# Fitting a nanobody to a helical patch on a DUF1697 protein

The site poses a problem of mixed chemistry: nonpolar side chains on its helices lie beside an acidic loop and other charged groups. A binder has to cover the greasy surface without leaving polar groups buried and unpaired. The target is a DUF1697 domain-containing protein from Reichenbachiella, possibly a single domain of it, and the binder is a 113-residue nanobody. All structures and changes in binding described here come from computation, and none is confirmed by measurement.

Target sequence: MKKYVALLRGINVSGQKKIKMAELKAALEAAGLQAVQTYIQSGNVVFESEQSAAACSTCIEQVIREQWAYEVPTLVVEQERLPGIISDNPYVERGEETRKLYFCFLYEQPSSDRIQVLADADLKGDEYVLRGDVLYLCYHQGAGKTKMDNKFVESKLQVSATSRNWNTTCKLSEM

Starting nanobody: DVQLQASGGGSVQAGGSLRLSCVASQNLSSLNEMGWYRQVPGSQRERVALIFRKFAISAGSVEGRFTISRDNAKNSIYLQMNNLKPEDSAVYYCRAAGSSQYWGQGTQVTVSS

A model of the two together, with the target as the first chain:
Amino acid sequence: MKKYVALLRGINVSGQKKIKMAELKAALEAAGLQAVQTYIQSGNVVFESEQSAAACSTCIEQVIREQWAYEVPTLVVEQERLPGIISDNPYVERGEETRKLYFCFLYEQPSSDRIQVLADADLKGDEYVLRGDVLYLCYHQGAGKTKMDNKFVESKLQVSATSRNWNTTCKLSEM
Amino acid sequence: DVQLQASGGGSVQAGGSLRLSCVASQNLSSLNEMGWYRQVPGSQRERVALIFRKFAISAGSVEGRFTISRDNAKNSIYLQMNNLKPEDSAVYYCRAAGSSQYWGQGTQVTVSS
Repeated sequence: MKKYVALLRGINVSGQKKIKMAELKAALEAAGLQAVQTYIQSGNVVFESEQSAAACSTCIEQVIREQWAYEVPTLVVEQERLPGIISDNPYVERGEETRKLYFCFLYEQPSSDRIQVLADADLKGDEYVLRGDVLYLCYHQGAGKTKMDNKFVESKLQVSATSRNWNTTCKLSEM
Repeated sequence: DVQLQASGGGSVQAGGSLRLSCVASQNLSSLNEMGWYRQVPGSQRERVALIFRKFAISAGSVEGRFTISRDNAKNSIYLQMNNLKPEDSAVYYCRAAGSSQYWGQGTQVTVSS
């Protein structure tokens, strides 16, 4: 039995892909996920399963497709990865305000050519560091003004990605 | 309104250690963020350590020599400073934050070569 975090991409945004968290919890429990907890409307789920992360991701995506007819890319990671990811954040180590910090979780490793495309882009003073499958983001202009939003990162890297802010990521690591 | 009282500063030779304490006037359990900052005259305050929820993180600038901790039963946060260097000389301030933020008055640390 492993403890996992599922990050749903792009639900409950601007009135699109509306999913009530209580209904999501019930649907996931009915599908066999154990000890399901949700956190805020952006689709953060903590749960337990004996299945692999990939199998859990497929299961969650199927449940959502069957119940809501939405295609919602879902990243599942072991919860135990989060403390190291949080502690390794280079911008918190540099003293940046935590409100500027986001974690962009990549669904797969981008090719070196696509990494260079992002490296060459004009980020208007916002910063990132890629470590493994996590892009550490620092929004000096604030998240509402950043050019480097999730769609921008996905278009440059040509992989799916889901971002969460510092506060949410820390909370998910403790649930 | 939370008041923070910092203490534990003083003079020490390079390579030495100090432990700073910061005691709150009220229970800190509702505040998610605690930190230690330092300031030399003419510079902005620099964060040297942060606790956010259960995560204690030292700034890269202190090269792993400082450890922040919290004792909720004593309404206190601490900074253990080891292998001190002359460039660590500064006024050290504690901070606690949640929906509001609170600062201590500071305690002077002076490291002699």

Numbering is sequential along each chain, with no antibody scheme, and every mutation is in the binder.

At the start, binder CDR2 residues Phe52, Arg53, Lys54, Phe55 and Ile57 lie against the target's helices. From the framework, Arg47 hydrogen-bonds to the backbone of target Val92 and Glu96, and Gly60 makes a backbone-to-backbone hydrogen bond with target Glu93. This is the first working design, the baseline for each trial until a variant surpasses it.

## Trial 1: F52L + F55L

F52L + F55L scores far below the working design. Binder Phe52 rests on target Trp166, Asn167 and Cys170, and Phe55 on Pro83, Ile86 and Cys170. With leucines, the model cannot place the nanobody reliably. Leucine is also nonpolar, so the loss may reflect the size and flat shape of the missing rings.

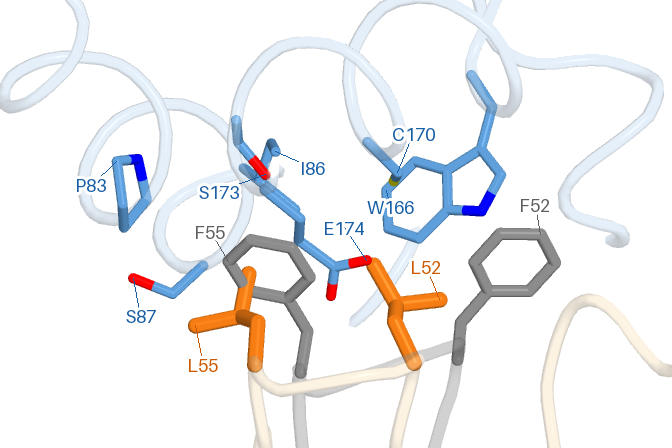
F52L and F55L near target Ile86, Trp166 and Cys170, with old side chains in gray, new ones in orange and target residues in blue. Each close-up shows one of several predicted models, with close polar atoms joined by dashes; a bond that most other predictions lack is treated as absent in the text.

## Trial 2: L50F + F52L + S58N

L50F + F52L + S58N is strongly disfavored by the calculation. In CDR2, Leu50 only grazes target Val92, Thr98 and Trp166, and Ser58 grazes Glu93. No dependable complex emerges, which suggests that a ring at binder position 50 cannot replace the one removed from 52.

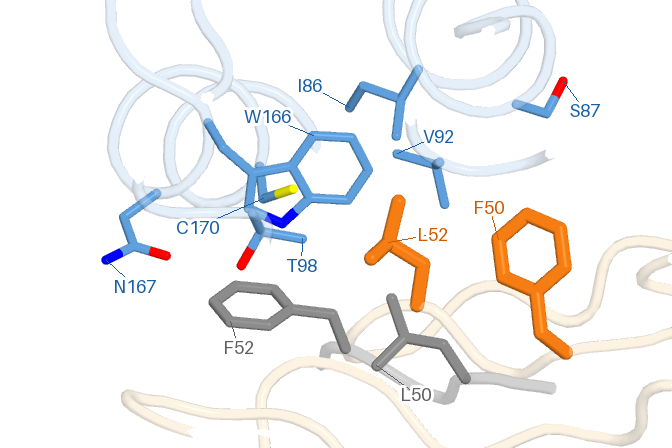
L50F and F52L beside target Val92, Thr98 and Trp166.

## Trial 3: R53P + I57F + A59S

R53P + I57F + A59S underperforms badly in silico. Binder Arg53 forms a salt bridge with target Glu174, Ile57 contacts Val92 and Trp166, and Ala59 brushes Glu93. The variant's placement is uncertain. Proline removes the charge and restricts the loop backbone, but its effect cannot be separated from the other mutations.

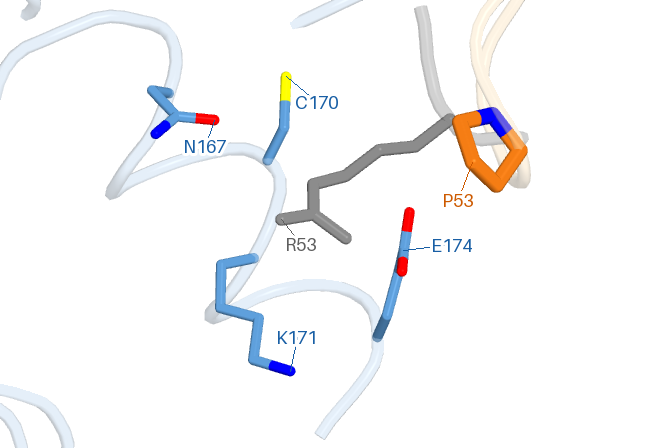
R53P near target Cys170, Lys171 and Glu174, with the variant overlaid on the earlier pose.

## Trial 4: R53Q + I57Y

R53Q + I57Y is predicted to be harmful. Glutamine cannot keep the salt bridge to target Glu174, and tyrosine brings a hydroxyl toward the largely nonpolar Val92 and Trp166. Either could matter, but the new contacts remain unresolved.

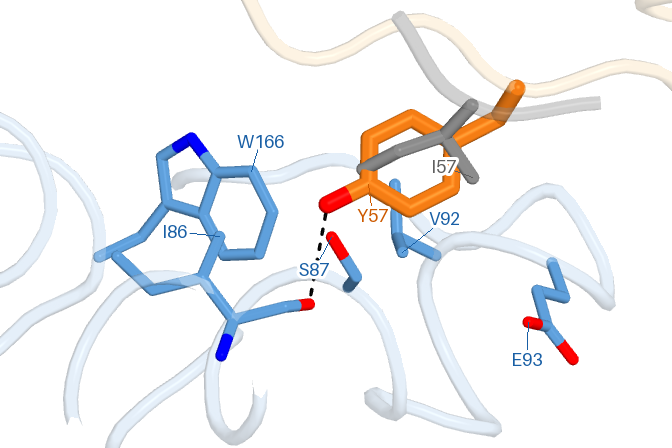
I57Y among target Ile86, Val92 and Trp166.

## Trial 5: F52Y + R53Q + A59P

F52Y + R53Q + A59P scores well below the working design. The binder keeps a ring at 52, but again gives up its salt bridge, and proline may strain the backbone beside Gly60. Without a trustworthy model of the complex, no single mutation can be blamed.

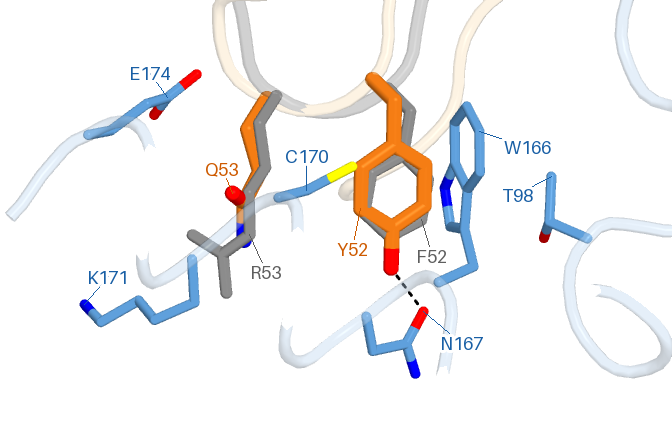
F52Y and R53Q facing target Trp166, Asn167 and Glu174.

## Trial 6: R53L + I57F + S100D

R53L + I57F + S100D outperforms the starting sequence in silico and becomes the working design. Binder Leu53 keeps arginine's contacts with target Cys170 and Glu174, shedding both the salt bridge and a like-charge approach to Lys171. Phe57 retains Val92 and Trp166 and also reaches Ile86 and Ser87. Position 100, in CDR3, has no lasting contact before or after.

Broader nonpolar coverage and relief of repulsion may together outweigh the lost ion pair. I57F also appears in trial 3, so its outcome depends on the accompanying mutations.

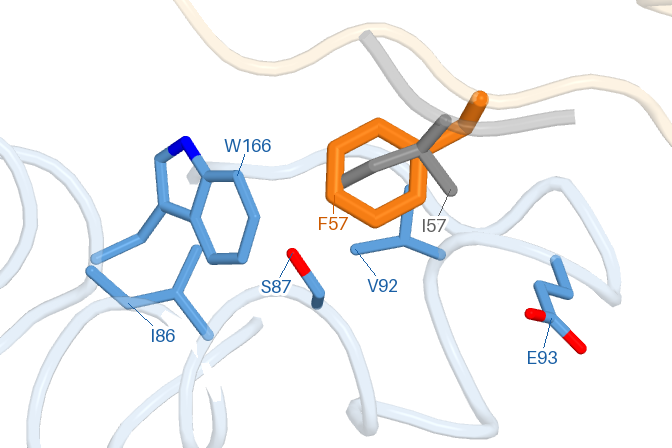
I57F with target Ile86, Ser87, Val92 and Trp166.

## Trial 7: L53I + K54D + F57L

The calculation heavily disfavors L53I + K54D + F57L. Binder Lys54 lies against target Glu174 and hydrogen-bonds to it through the backbone, so aspartate would put two negative charges together. Position 53 also gains a branch near the backbone, and 57 loses its ring. These are only possible causes, since no clear binding mode is found.

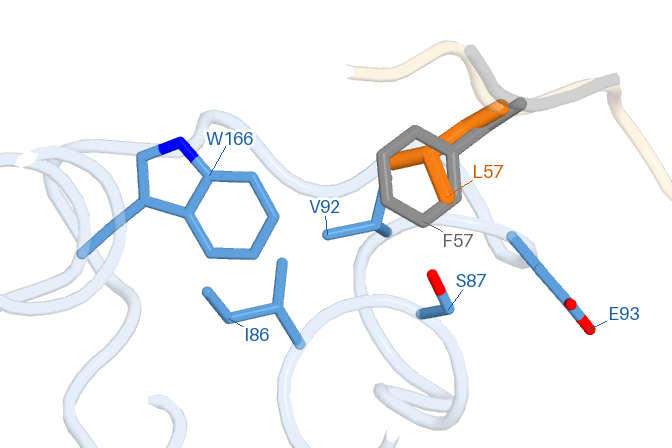
F57L near target Ile86, Val92 and Trp166, superposed on the earlier pose.

## Trial 8: L53K + F55R

L53K + F55R is predicted to be very harmful, and the complex is poorly defined. Lysine restores a positive charge near target Lys171, although the starting design accommodates one there. Arginine at 55 is perhaps the greater burden, because target Pro83, Ile86 and Cys170 offer no countercharge.

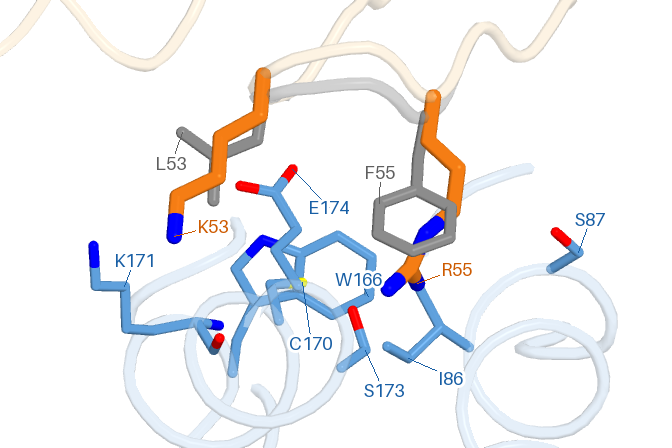
L53K and F55R near target Ile86, Cys170 and Lys171, laid over the earlier pose.

## Trial 9: F52V + F57I

With F52V + F57I, the design scores far lower. Both original rings touch target Trp166, and smaller, branched side chains would plausibly leave it less covered. The prediction is too uncertain to show this directly.

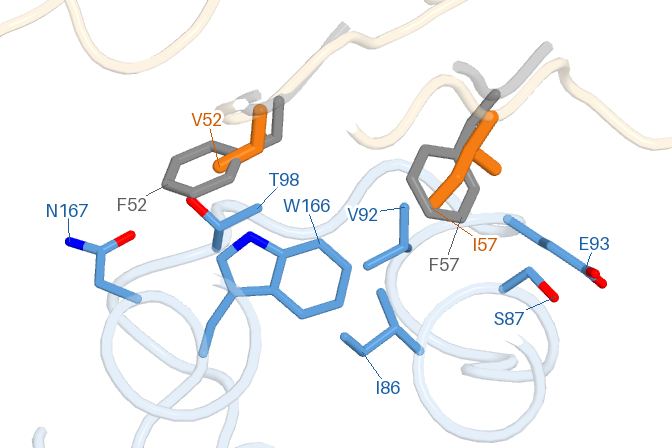
F52V and F57I around target Val92, Trp166 and Asn167.

## Trial 10: L50H + F57Y

L50H + F57Y underperforms by a wide margin in silico. Both mutations add polar groups near target Val92, where they may shed water without finding a hydrogen-bond partner. As with the earlier tyrosine at 57, the nanobody has no settled orientation.

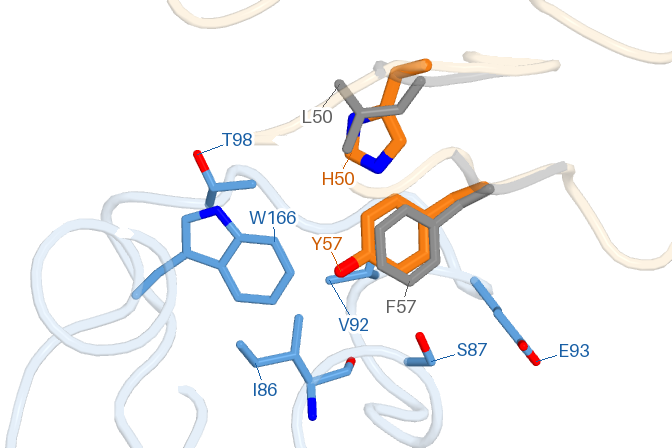
L50H and F57Y near target Val92, Thr98 and Trp166, overlaid on the earlier pose.

## Trial 11: E33Q + L53M + S58T

E33Q + L53M + S58T scores below the working design. In CDR1, Gln33 preserves glutamate's hydrogen bond to target Thr98, while Thr58, like serine, only skims Glu93. Binder Met53 keeps Cys170 and Glu174 and adds Lys171. With nothing evidently lost, the contacts do not explain the decline.

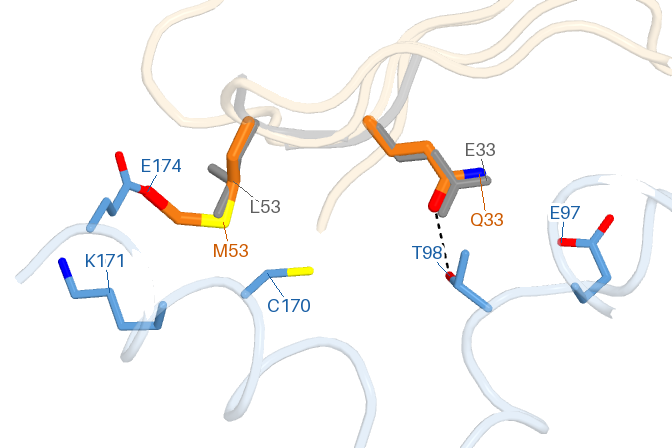
E33Q and L53M with target Thr98, Cys170, Lys171 and Glu174.

## Trial 12: F52Y + F55L + F57I

F52Y + F55L + F57I is disfavored by the calculation. Binder Tyr52 keeps target Cys170 but loses Trp166 and Asn167. Leu55 and the unchanged Leu53 both lose Cys170, and Ile57 loses Trp166. Although Leu50 now leans on Trp166, CDR2 as a whole seems to sit less snugly against that helix.

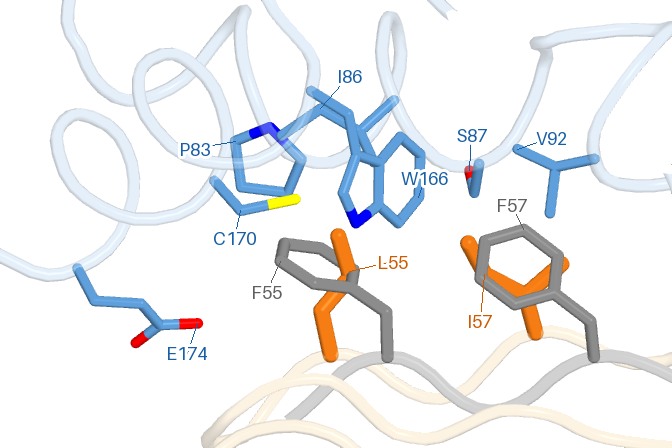
F55L and F57I near target Ile86, Trp166 and Cys170.

## Trial 13: L50Y + F57K + S58H

L50Y + F57K + S58H is predicted to do considerable harm. Lysine puts a charge where binder Phe57 covers target Ile86, Val92 and Trp166, while positions 50 and 58 grow bulkier. Charge burial or crowding could be responsible, but no credible arrangement is available to inspect.

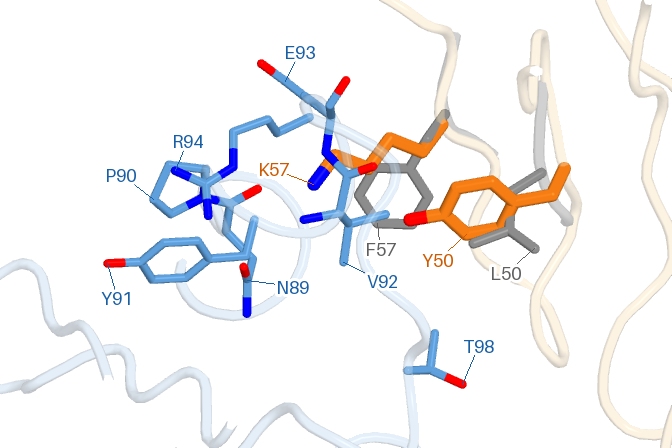
L50Y and F57K near target Tyr91, Val92 and Glu93, superposed on the earlier pose.

## Trial 14: L50G + F52T + F55L

L50G + F52T + F55L scores far below the working design. All three side chains shrink, probably stripping away much of the surface that meets target Trp166 and Cys170. The model no longer docks the nanobody convincingly.

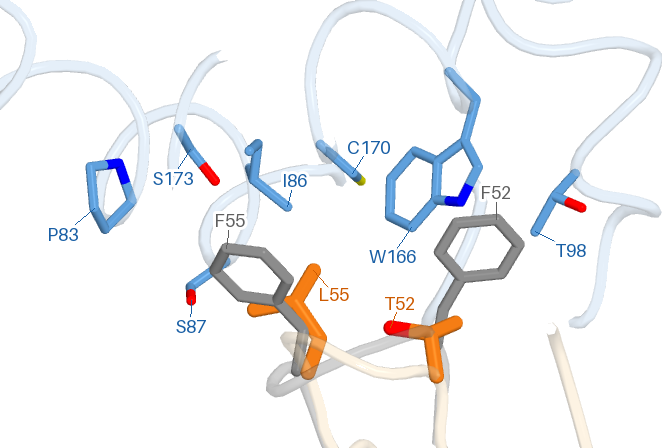
F52T and F55L near target Ile86, Trp166 and Cys170, laid over the earlier pose.

## Trial 15: L50N + F55Y + F57M

L50N + F55Y + F57M is strongly disfavored by the calculation. Polar groups arrive at binder positions 50 and 55, and a flexible chain replaces the ring at 57. The pose is unreliable, but a poorer match to the nonpolar surface around target Ile86 and Val92 is plausible.

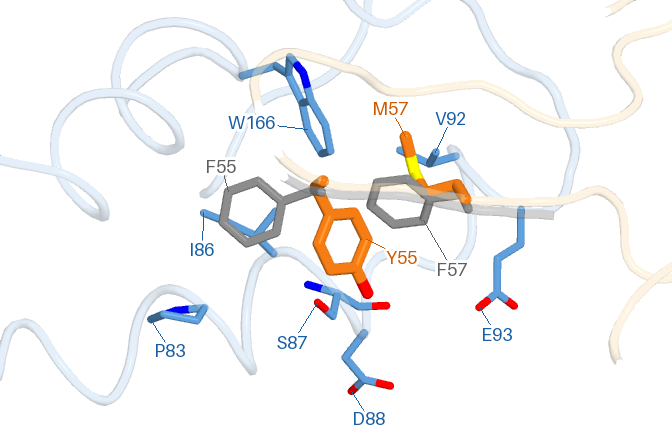
F55Y and F57M near target Pro83, Ile86 and Val92, overlaid on the earlier pose.

## Trial 16: N32D + A97M

N32D + A97M is predicted to be helpful, and both mutations enter the working design. Neither position, in CDR1 and CDR3 respectively, touches the target steadily before or after. Elsewhere, binder Arg95 gains a salt bridge with target Glu97, while binder Glu33 comes unfavorably close to that same acid. The benefit may be indirect, through a shift in the loops.

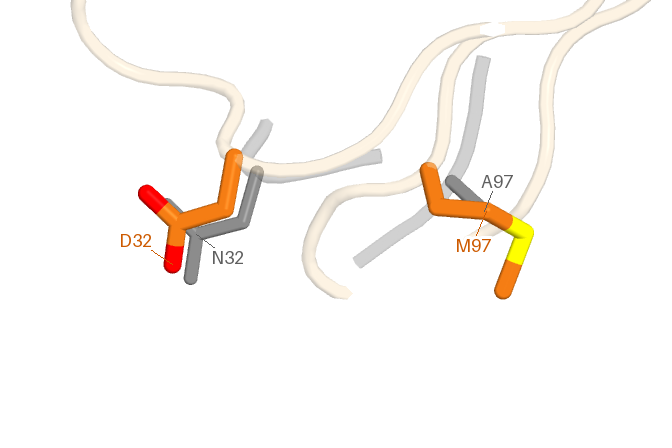
N32D and A97M, with no target residue close enough to draw.

## Trial 17: F55L + S58F

F55L + S58F underperforms in silico. Binder Leu55 keeps target Ile86 but loses Pro83 and Cys170, and Leu53 again slips off Cys170. Phe58 merely brushes target Glu93, which now has binder Glu63 nearby with the same charge. The echo of trial 12 suggests that Phe55 also helps seat its neighbor.

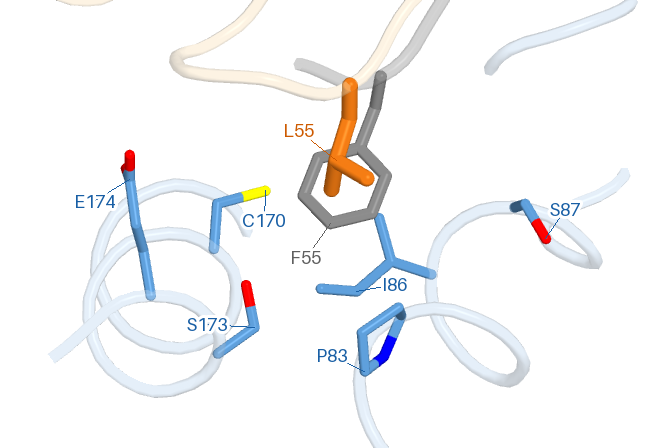
F55L beside target Pro83, Ile86 and Cys170.

## Trial 18: L28I + L31F + F52Y

L28I + L31F + F52Y scores above the working design and is carried forward. CDR1 positions 28 and 31 have no persistent target contact in either form. Binder Tyr52 retains target Trp166, Asn167 and Cys170 and adds a hydrogen bond to Asn167.

That bond is a plausible source of the gain, though the CDR1 mutations may contribute. F52Y also occurs in the disfavored trials 5 and 12, so tyrosine may help only when the rest of CDR2 holds it in position.

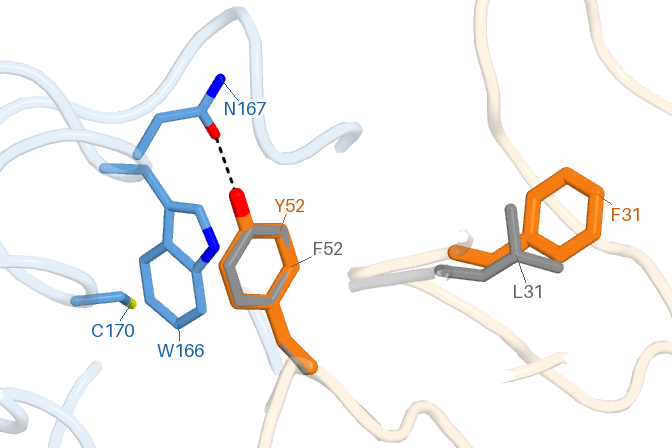
L31F and F52Y, shown with target Trp166, Asn167 and Cys170.

## The final design

The trial 18 variant is the best overall, scoring far above the start with a confidently predicted interface. It carries L28I + L31F + N32D + F52Y + R53L + I57F + A97M + S100D. In this model, binder Asp32 also forms a salt bridge with target Lys171.

Final nanobody: DVQLQASGGGSVQAGGSLRLSCVASQNISSFDEMGWYRQVPGSQRERVALIYLKFAFSAGSVEGRFTISRDNAKNSIYLQMNNLKPEDSAVYYCRAMGSDQYWGQGTQVTVSS

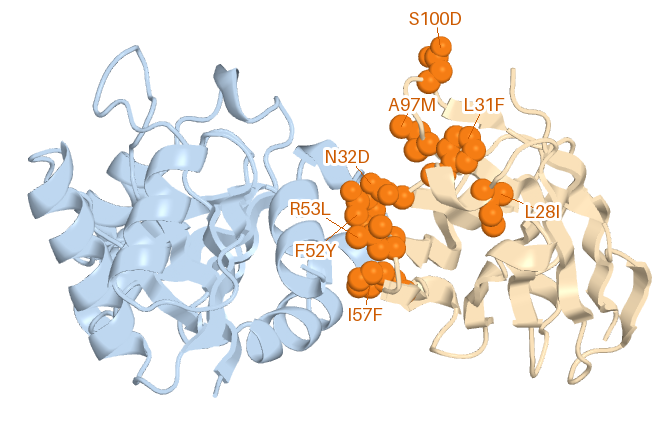
The final complex, with the target in pale blue, the binder in pale orange and side chains that differ from the start as orange spheres.

## What this target wants from a binder

The predictions favor an aromatic CDR2, although no mutation is tested alone. Binder position 52 suits a ring over target Trp166 and Cys170, with tyrosine able to hydrogen-bond to Asn167. Phenylalanine is preferred at 55, against Pro83, Ile86 and Cys170, and at 57, across Ile86, Ser87, Val92 and Trp166. Leucine serves at 53 without a salt bridge, and Lys54 stays beside target Glu174.

Around this core, the favored design keeps backbone hydrogen bonds through binder Arg47 and Gly60, and a hydrogen bond from Glu33 to target Thr98. It pairs binder Asp32 with target Lys171 and binder Arg95 with target Glu97.

The calculations argue against shrinking the rings, putting charges or hydroxyls at 55 or 57, and placing an acid at 54. Proline in CDR2 and replacements for Leu50 or Ser58 appear only in disfavored combinations, so they also call for caution.